Student: The target is an HTH arsR-type domain-containing protein from Halovivax: MTGDERLRATVSALDDPTCRAILEALDEPTAAATLAERCDVSSSTVYRKLERLQRAGLVERRVVIRADFSQTVRYATTFDEISIGVDDLRAAQLAADGR

The starting minibinder is: GYFEVTERERVDPNTGRRVRARVVEYIPDDPEGGELSGEAVLYPYDPAGTLVEVHITLSRRGGIVATKVFILPADISPRDAAKEFLAFIDEVNQ

A model of the two together, with the target as the first chain:
């Protein structure tokens, strides 16, 4: 994924109110079903938004495996803060131009 | 204890390059009681992407007590990767 594509994915995800609600609900690693309940959206919606957030690099999927080898999946944010400076914009433009 | 499987950027020990690697962490129930903790990092091994090189490090109270390196199929499931990791933990606990 180029720097331009990553910037666009991040901005696009943050522009989506459901994606923002999910990020706000991720104060600790959380299961998709819990996120759907907290954000008052369907399971299909939350999975679609989580996939989008993962593609943007804003959320990571964690597979938790217990002692009996049962699996659960939790999601967590990858960041504490997002900062975009002029240097980031310049780098993204250079990547786009170099195609 | 339990395992967490994630994908993170890591520095490949063979090439020095940043790669996306699967990471399996073992988190004990009582680390202060001397239980093992550990991390297995699954690095891409071959150009075709069919194999991974697995580097396991086991620690007790912040000190490394054992390591292991071996090759697995790249498509190994999270559960099966955890089973391989647990087998090594059990061996070290013997």
């Amino acid at each position: 994924m180029t720097g331009d594509e990553r910037l666009r994915a991040t901005v696009s995800a943050l522009d989506d109110p459901t994606c923002r609600a999910i990020l706000e609900a991720l104060d600790e690693p959380t299961a998709a079903a819990t996120l759907a309940e907290r954000c008052d959206v369907s399971s299909s919606t939350v999975y679609r938004k989580l996939e989008r957030l993962q593609r943007a690099g804003l959320v990571e999927r964690r597979v938790v495996i217990r002692a009996d080898f049962s699996q659960t999946v939790r999601y967590a944010t990858t960041f504490d803060e997002i900062s975009i400076g002029v240097d980031d914009l310049r780098a993204a433009q250079l990547a786009a131009d170099g195609r | 204890g339990y395992f967490e499987v994630t994908e993170r950027e890591r520095v490949d020990p063979n090439t020095g390059r940043r790669v996306r690697a699967r990471v399996v962490e073992y988190i004990p129930d009582d680390p202060e009681g001397g239980e093992l903790s550990g991390e297995a990092v699954l690095y891409p091994y071959d150009p075709a992407g069919t194999l991974v090189e697995v580097h396991i490090t086991l620690s007790r109270r912040g000190g490394i007590v054992a390591t292991k390196v071996f090759i697995l199929p790249a498509d190994i499931s999270p559960r099966d990767a955890a089973k391989e990791f647990l087998a090594f933990i059990d061996e070290v606990n013997q």

Tutor: All structures and binding effects here are predictions drawn from modelled interfaces, not measurements.

Student: The first step mutates the binder's Phe3 to Leu, Val5 to Ala and Lys83 to Ile. In its first strand, Phe3 and Val5 hydrogen-bond, backbone to backbone, with target Ile65 and Val63. In its first helix, Lys83 rests on target Phe69. Does this variant bind less well than the starting design?

Tutor: Yes, it is predicted to bind less well, and it has no reliable placement on the target. Backbone bonds don't require a particular side chain, but Leu and Ala favor strands less than Phe and Val, which may matter. No single mutation can be blamed. The start remains our working design.

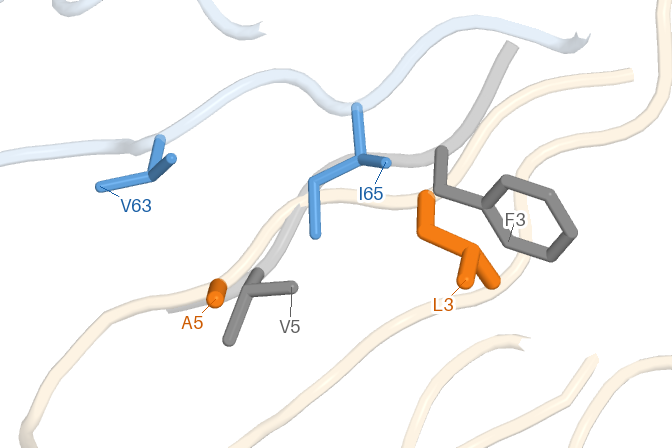
Binder Val5 to Ala and Phe3 to Leu beside target Val63 and Ile65, with old side chains gray, new ones orange and target residues blue. These views use one predicted model apiece and draw its polar contacts as dashes; the text counts only contacts that most of the models share.

Student: Next come Phe3 to Ile, at the backbone link to target Ile65, and Leu86 to Asn, where the helix meets target Phe69. True or false: these would boost affinity.

Tutor: False; predicted affinity goes down, and the binding geometry is uncertain. Ile suits strands, so strand preference alone cannot explain this. Losing either the aromatic ring or the leucine's nonpolar surface could be responsible.

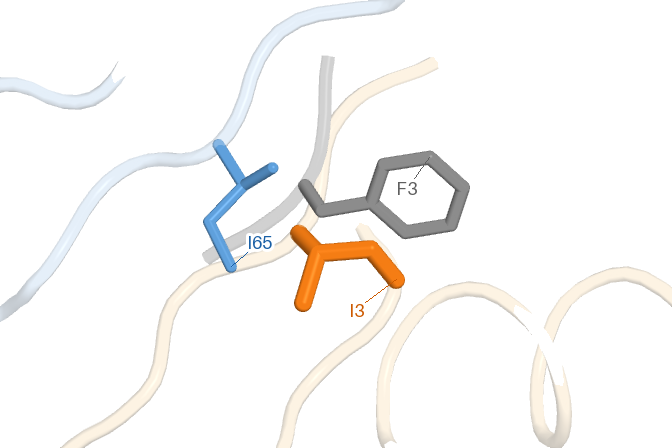
Phe3 to Ile, shown with target Ile65.

Student: In the binder's strand, Glu4 only grazes target Arg62, Val63 and Val64. Arg8 forms a salt bridge with target Glu60, though it also lies near the positive target Arg62. What happens with Glu4 to Asp and Arg8 to Glu?

Tutor: Binding probably deteriorates sharply. No dependable complex emerges, but reversing the charge at position 8 would plausibly turn attraction to target Glu60 into repulsion. Asp is also a poor strand former.

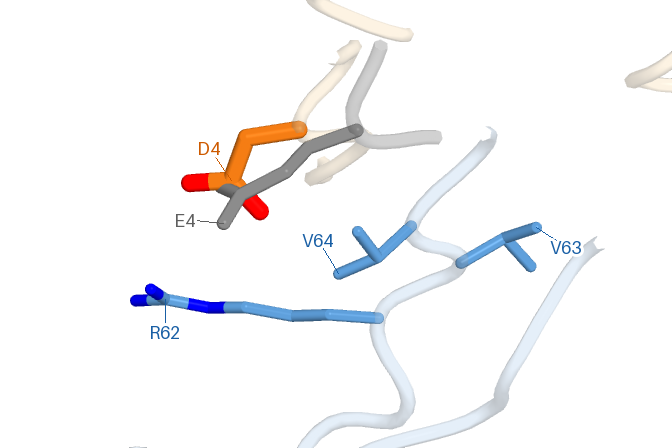
Glu4 to Asp, shown with target Arg62, Val63 and Val64.

Student: Is Lys83 to Phe on its own an upgrade or a downgrade? The lysine lies against target Phe69.

Tutor: A predicted downgrade. The new ring still meets target Phe69, so the contacts don't explain the loss. Perhaps a flexible chain fits there better than a rigid ring.

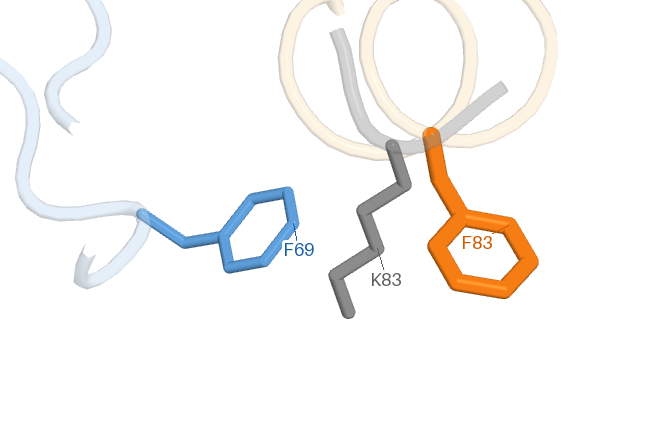
Lys83 to Phe, shown with target Phe69.

Student: Now take Glu4 to Met, at that glancing strand contact, with Arg79 to Ile, where the helix leans on target Phe69. Does this variant bind less well than the working design?

Tutor: No, it is predicted to bind better. Met4 settles against target Arg62, and Ile79 keeps the contact with target Phe69. Methionine can lie along the hydrocarbon part of an arginine, and isoleucine offers an aromatic ring a nonpolar partner. Either could account for the gain, and both enter the working design.

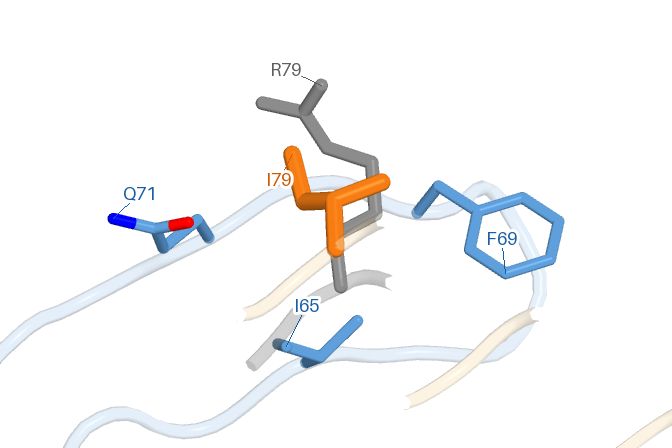
Arg79 to Ile, shown with target Ile65, Phe69 and Gln71.

Student: The next step is Gly1 to Ala, Tyr2 to Thr and Arg8 to Glu. Gly1 skims target Ala67, Tyr2 covers target Val64, and Arg8 pairs with target Glu60. True or false: affinity would rise.

Tutor: False; computed affinity falls steeply, and the binder's position is unresolved. The charge reversal is again a suspect, although the small threonine may also leave target Val64 uncovered.

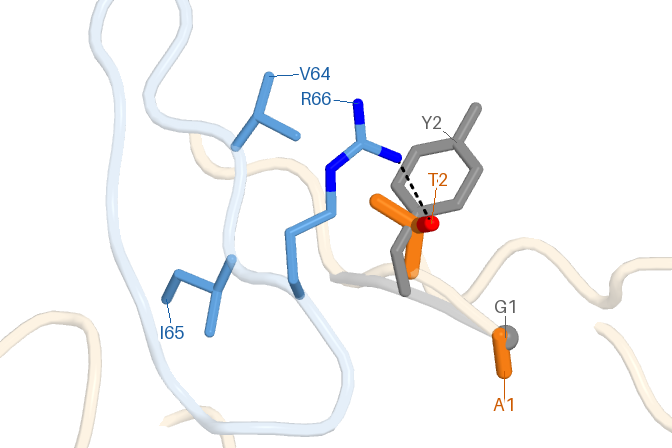
Tyr2 to Thr and Gly1 to Ala, shown with target Val64, Ile65 and Arg66.

Student: What happens with Met4 to Gly, Val5 to Met and Thr6 to Glu? Met4 and Thr6 both touch target Arg62, and Val5 bonds to the backbone of target Val63.

Tutor: Binding probably gets much worse, with no trustworthy arrangement of the two chains. Glycine removes a side chain and adds flexibility, while Val and Thr, both branched near the backbone, are good strand formers. Replacing all three may loosen the strand that pairs with the target.

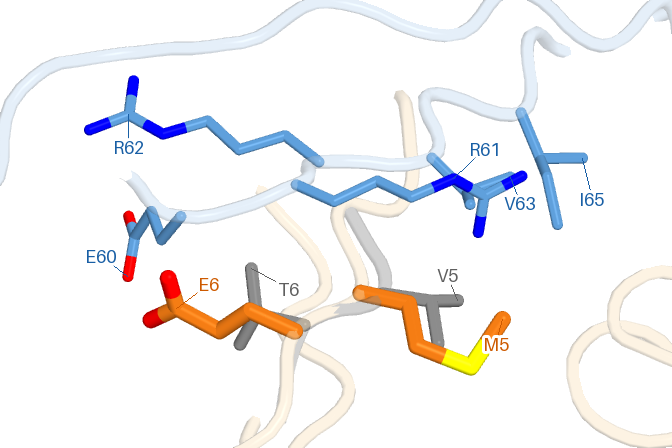
Val5 to Met and Thr6 to Glu, with the variant overlaid on the earlier design's pose beside target Glu60, Arg61, Arg62, Val63 and Ile65.

Student: How about Gly1 to Tyr with Thr6 to Tyr, upgrade or downgrade? The glycine hardly reaches target Ala67, and the threonine sits against target Arg62.

Tutor: Neither; the prediction is a sideways move. Tyr1 now rests on target Ala67, and Tyr6 on target Arg62. Binder Phe3 gains side-chain contact with target Ile65 while binder Ala82 loses it, so gains and losses may cancel. The working design stays as it is.

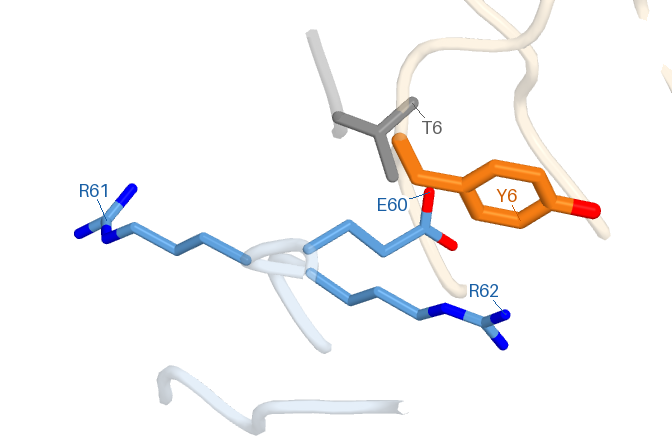
Thr6 to Tyr, shown with target Glu60, Arg61 and Arg62.

Student: Next are Phe3 to Tyr, Met4 to Ala and Arg8 to Glu, whose present partners are target Ile65, Arg62 and Glu60, respectively. Does this variant bind less well?

Tutor: Yes, far less well in the prediction, and it cannot be placed with confidence. Alanine would give up much of methionine's reach, and Glu8 could not keep the salt bridge. With those mutations alongside, we can't tell whether the extra hydroxyl at position 3 is tolerated.

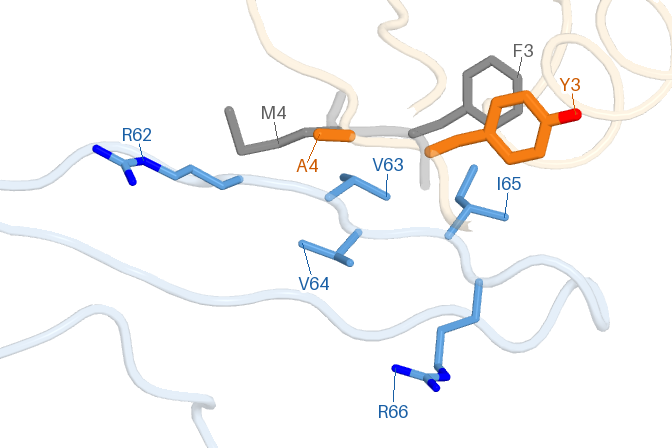
Phe3 to Tyr and Met4 to Ala, shown with target Arg62, Val63, Val64, Ile65 and Arg66.

Student: Tyr2 lies over target Val64. True or false: Tyr2 to Arg alone would boost affinity.

Tutor: False; modelled affinity drops. Arg2 only brushes target Val64, Ile65 and Arg66, and binder Ile79 loses its hold on target Phe69. The cost may come from that weaker packing, near the mutation or farther away.

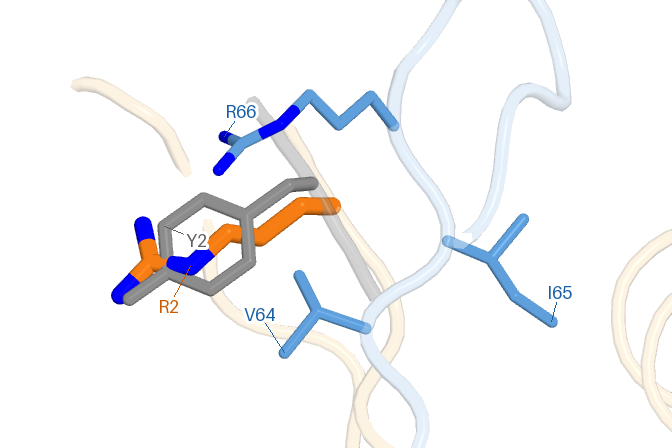
Tyr2 to Arg, shown with target Val64, Ile65 and Arg66.

Student: What happens when Tyr2 to Arg comes with Glu84 to Arg and Leu86 to Gln? Tyr2 still covers target Val64. In the helix, Glu84 has no lasting target contact, and Leu86 by now only grazes target Phe69.

Tutor: Binding probably improves. Arg2 again makes only light contact, and Arg84 has no consistent partner on the target. But Gln86 lies against target Phe69, and binder Phe3 gains packing with target Ile65. Since Arg2 alone hurts, the helix mutations presumably outweigh or alter its effect, though we can't separate their shares. All three join the working design.

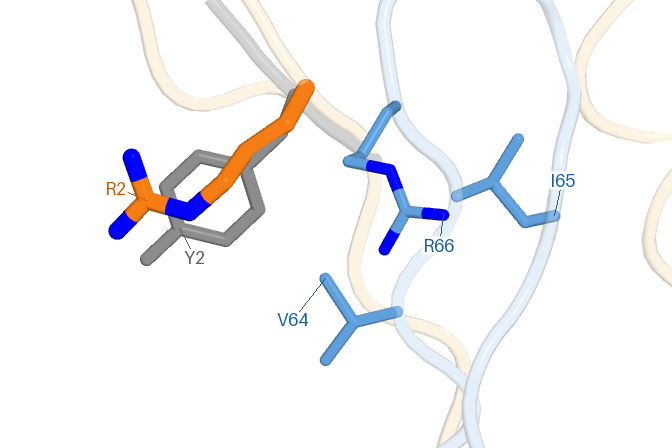
Tyr2 to Arg, shown with target Val64, Ile65 and Arg66.

Student: Then is Arg2 to Leu an upgrade or a downgrade, given how lightly the arginine touches target Val64, Ile65 and Arg66?

Tutor: Neither; predicted binding is about the same. Leu2 restores a nonpolar contact with target Val64, but that apparently adds little in this background. Arg2 stays.

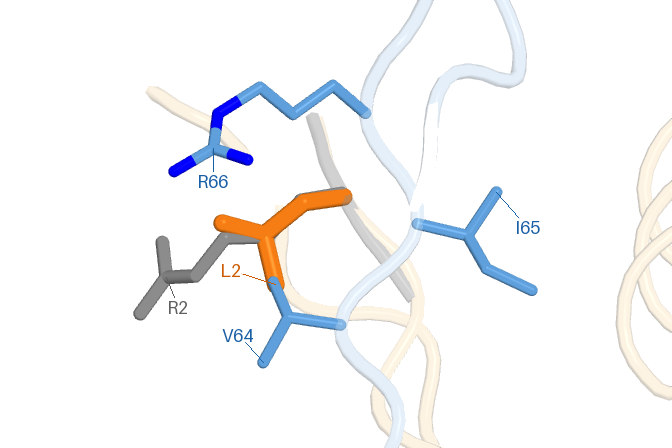
Arg2 to Leu, shown with target Val64, Ile65 and Arg66.

Student: Consider Gly1 to Thr and Phe3 to Glu. Gly1 skims target Arg66 and Ala67, while Phe3 holds target Ile65 through both backbone and side chain. Does this variant bind less well?

Tutor: Yes, it is expected to bind much less well, and no convincing complex forms in the model. A charged glutamate is a poor partner for the nonpolar target Ile65. That makes it the likelier cause, though Thr1 isn't cleared.

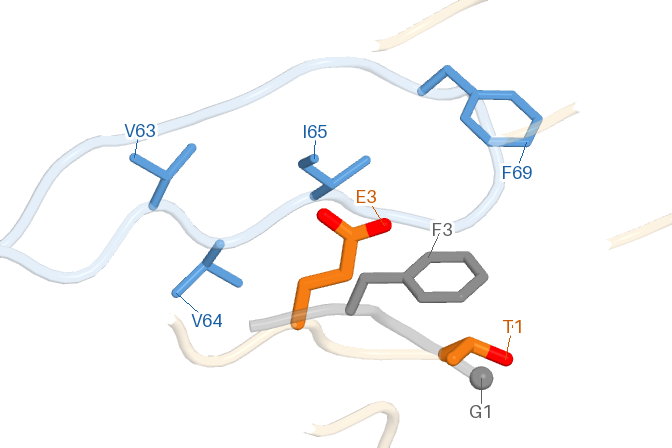
Phe3 to Glu and Gly1 to Thr, with the variant overlaid on the earlier design's pose beside target Val63, Val64, Ile65 and Phe69.

Student: Pro78, in the binder's helix, has only faint contact with target Val63, Ile65 and Gln71. True or false: Pro78 to Asn would boost affinity.

Tutor: True, predicted affinity goes up. Asn78 touches those residues just as faintly, but its neighbor Ile79 gains contact with target Ile65. Removing the proline ring may let the helix settle more snugly, which would make the benefit indirect. The working design takes Asn78.

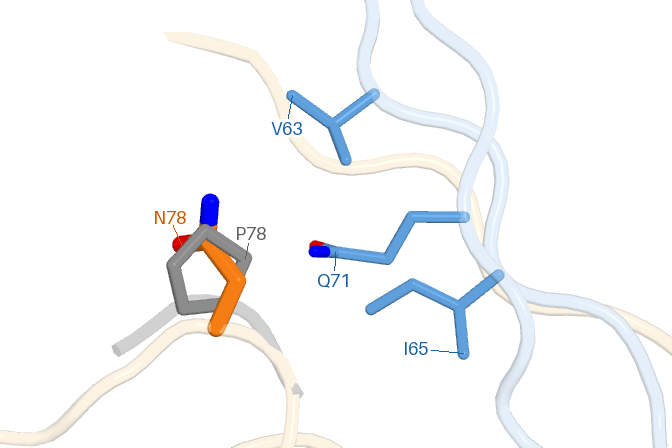
Pro78 to Asn, shown with target Val63, Ile65 and Gln71.

Student: What happens with Arg8 to Glu by itself? The arginine still bridges to target Glu60 and sits near the like charge of target Arg62.

Tutor: Binding probably deteriorates a great deal. Glu8 keeps no stable target contact, so the salt bridge is gone and no pairing with target Arg62 replaces it. New packing of binder Val5 on target Val63, and binder Ala82 on target Phe69, doesn't compensate. This isolates the reversal and suggests it contributed to the earlier large losses that included it.

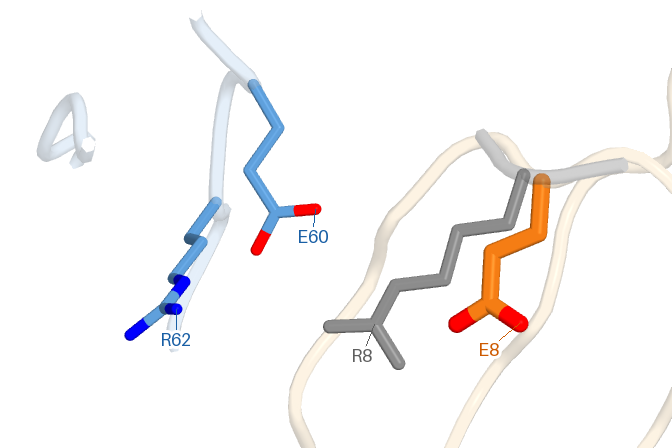
Arg8 to Glu, shown with target Glu60 and Arg62.

Student: Is Phe3 to Ile with Lys83 to Phe an upgrade or a downgrade? Phe3 bonds to and nestles against target Ile65, and Lys83 rests on target Phe69.

Tutor: A large predicted downgrade. Ile3 keeps the backbone bond but loses the side-chain packing with target Ile65, while Phe83 still meets target Phe69. Phe83 alone is unfavorable in the starting design, and losing the ring at position 3 plausibly adds to the damage.

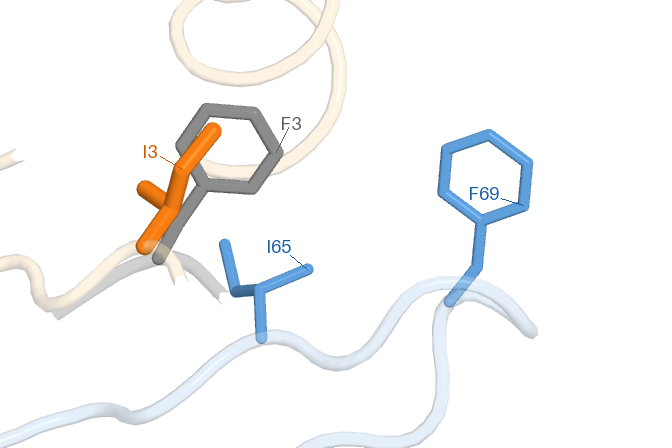
Phe3 to Ile, shown with target Ile65 and Phe69.

Student: Which design comes out best overall?

Tutor: The working design carrying Tyr2 to Arg, Glu4 to Met, Pro78 to Asn, Arg79 to Ile, Glu84 to Arg and Leu86 to Gln. It is predicted to bind far better than the start, with a confidently modelled interface.

Its sequence is: GRFMVTERERVDPNTGRRVRARVVEYIPDDPEGGELSGEAVLYPYDPAGTLVEVHITLSRRGGIVATKVFILPADISNIDAAKRFQAFIDEVNQ

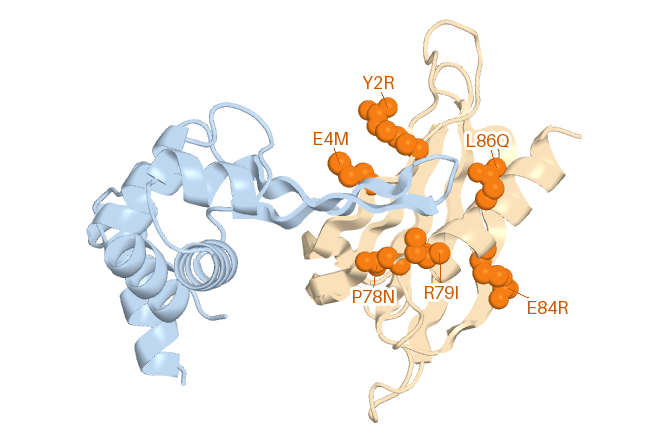
The whole final complex, with the target pale blue, the binder pale orange and the side chains that differ from the start as orange spheres.

Student: So what does this target want from a binder?

Tutor: The predictions favor a binder strand paired with the target's strand, with backbone bonds from Phe3 and Val5 to target Ile65 and Val63. They favor keeping the phenyl ring at position 3, since every variant replacing it fares worse, although each carries other mutations. Uncharged Met4 and Thr6 lie along target Arg62, and positive Arg8 pairs with target Glu60.

On the binder's helix, they favor nonpolar Ile79 against target Ile65, Phe69 and Gln71, small Ala82 beside target Ile65, flexible Lys83 against target Phe69, and Asn over Pro at 78.

They argue against Glu at binder position 8 and Phe at 83 and, less directly, against glycine or a charge at 3 in place of the strand's packing side chains. Extra contact at positions 1 and 2 is no guarantee of better predicted binding.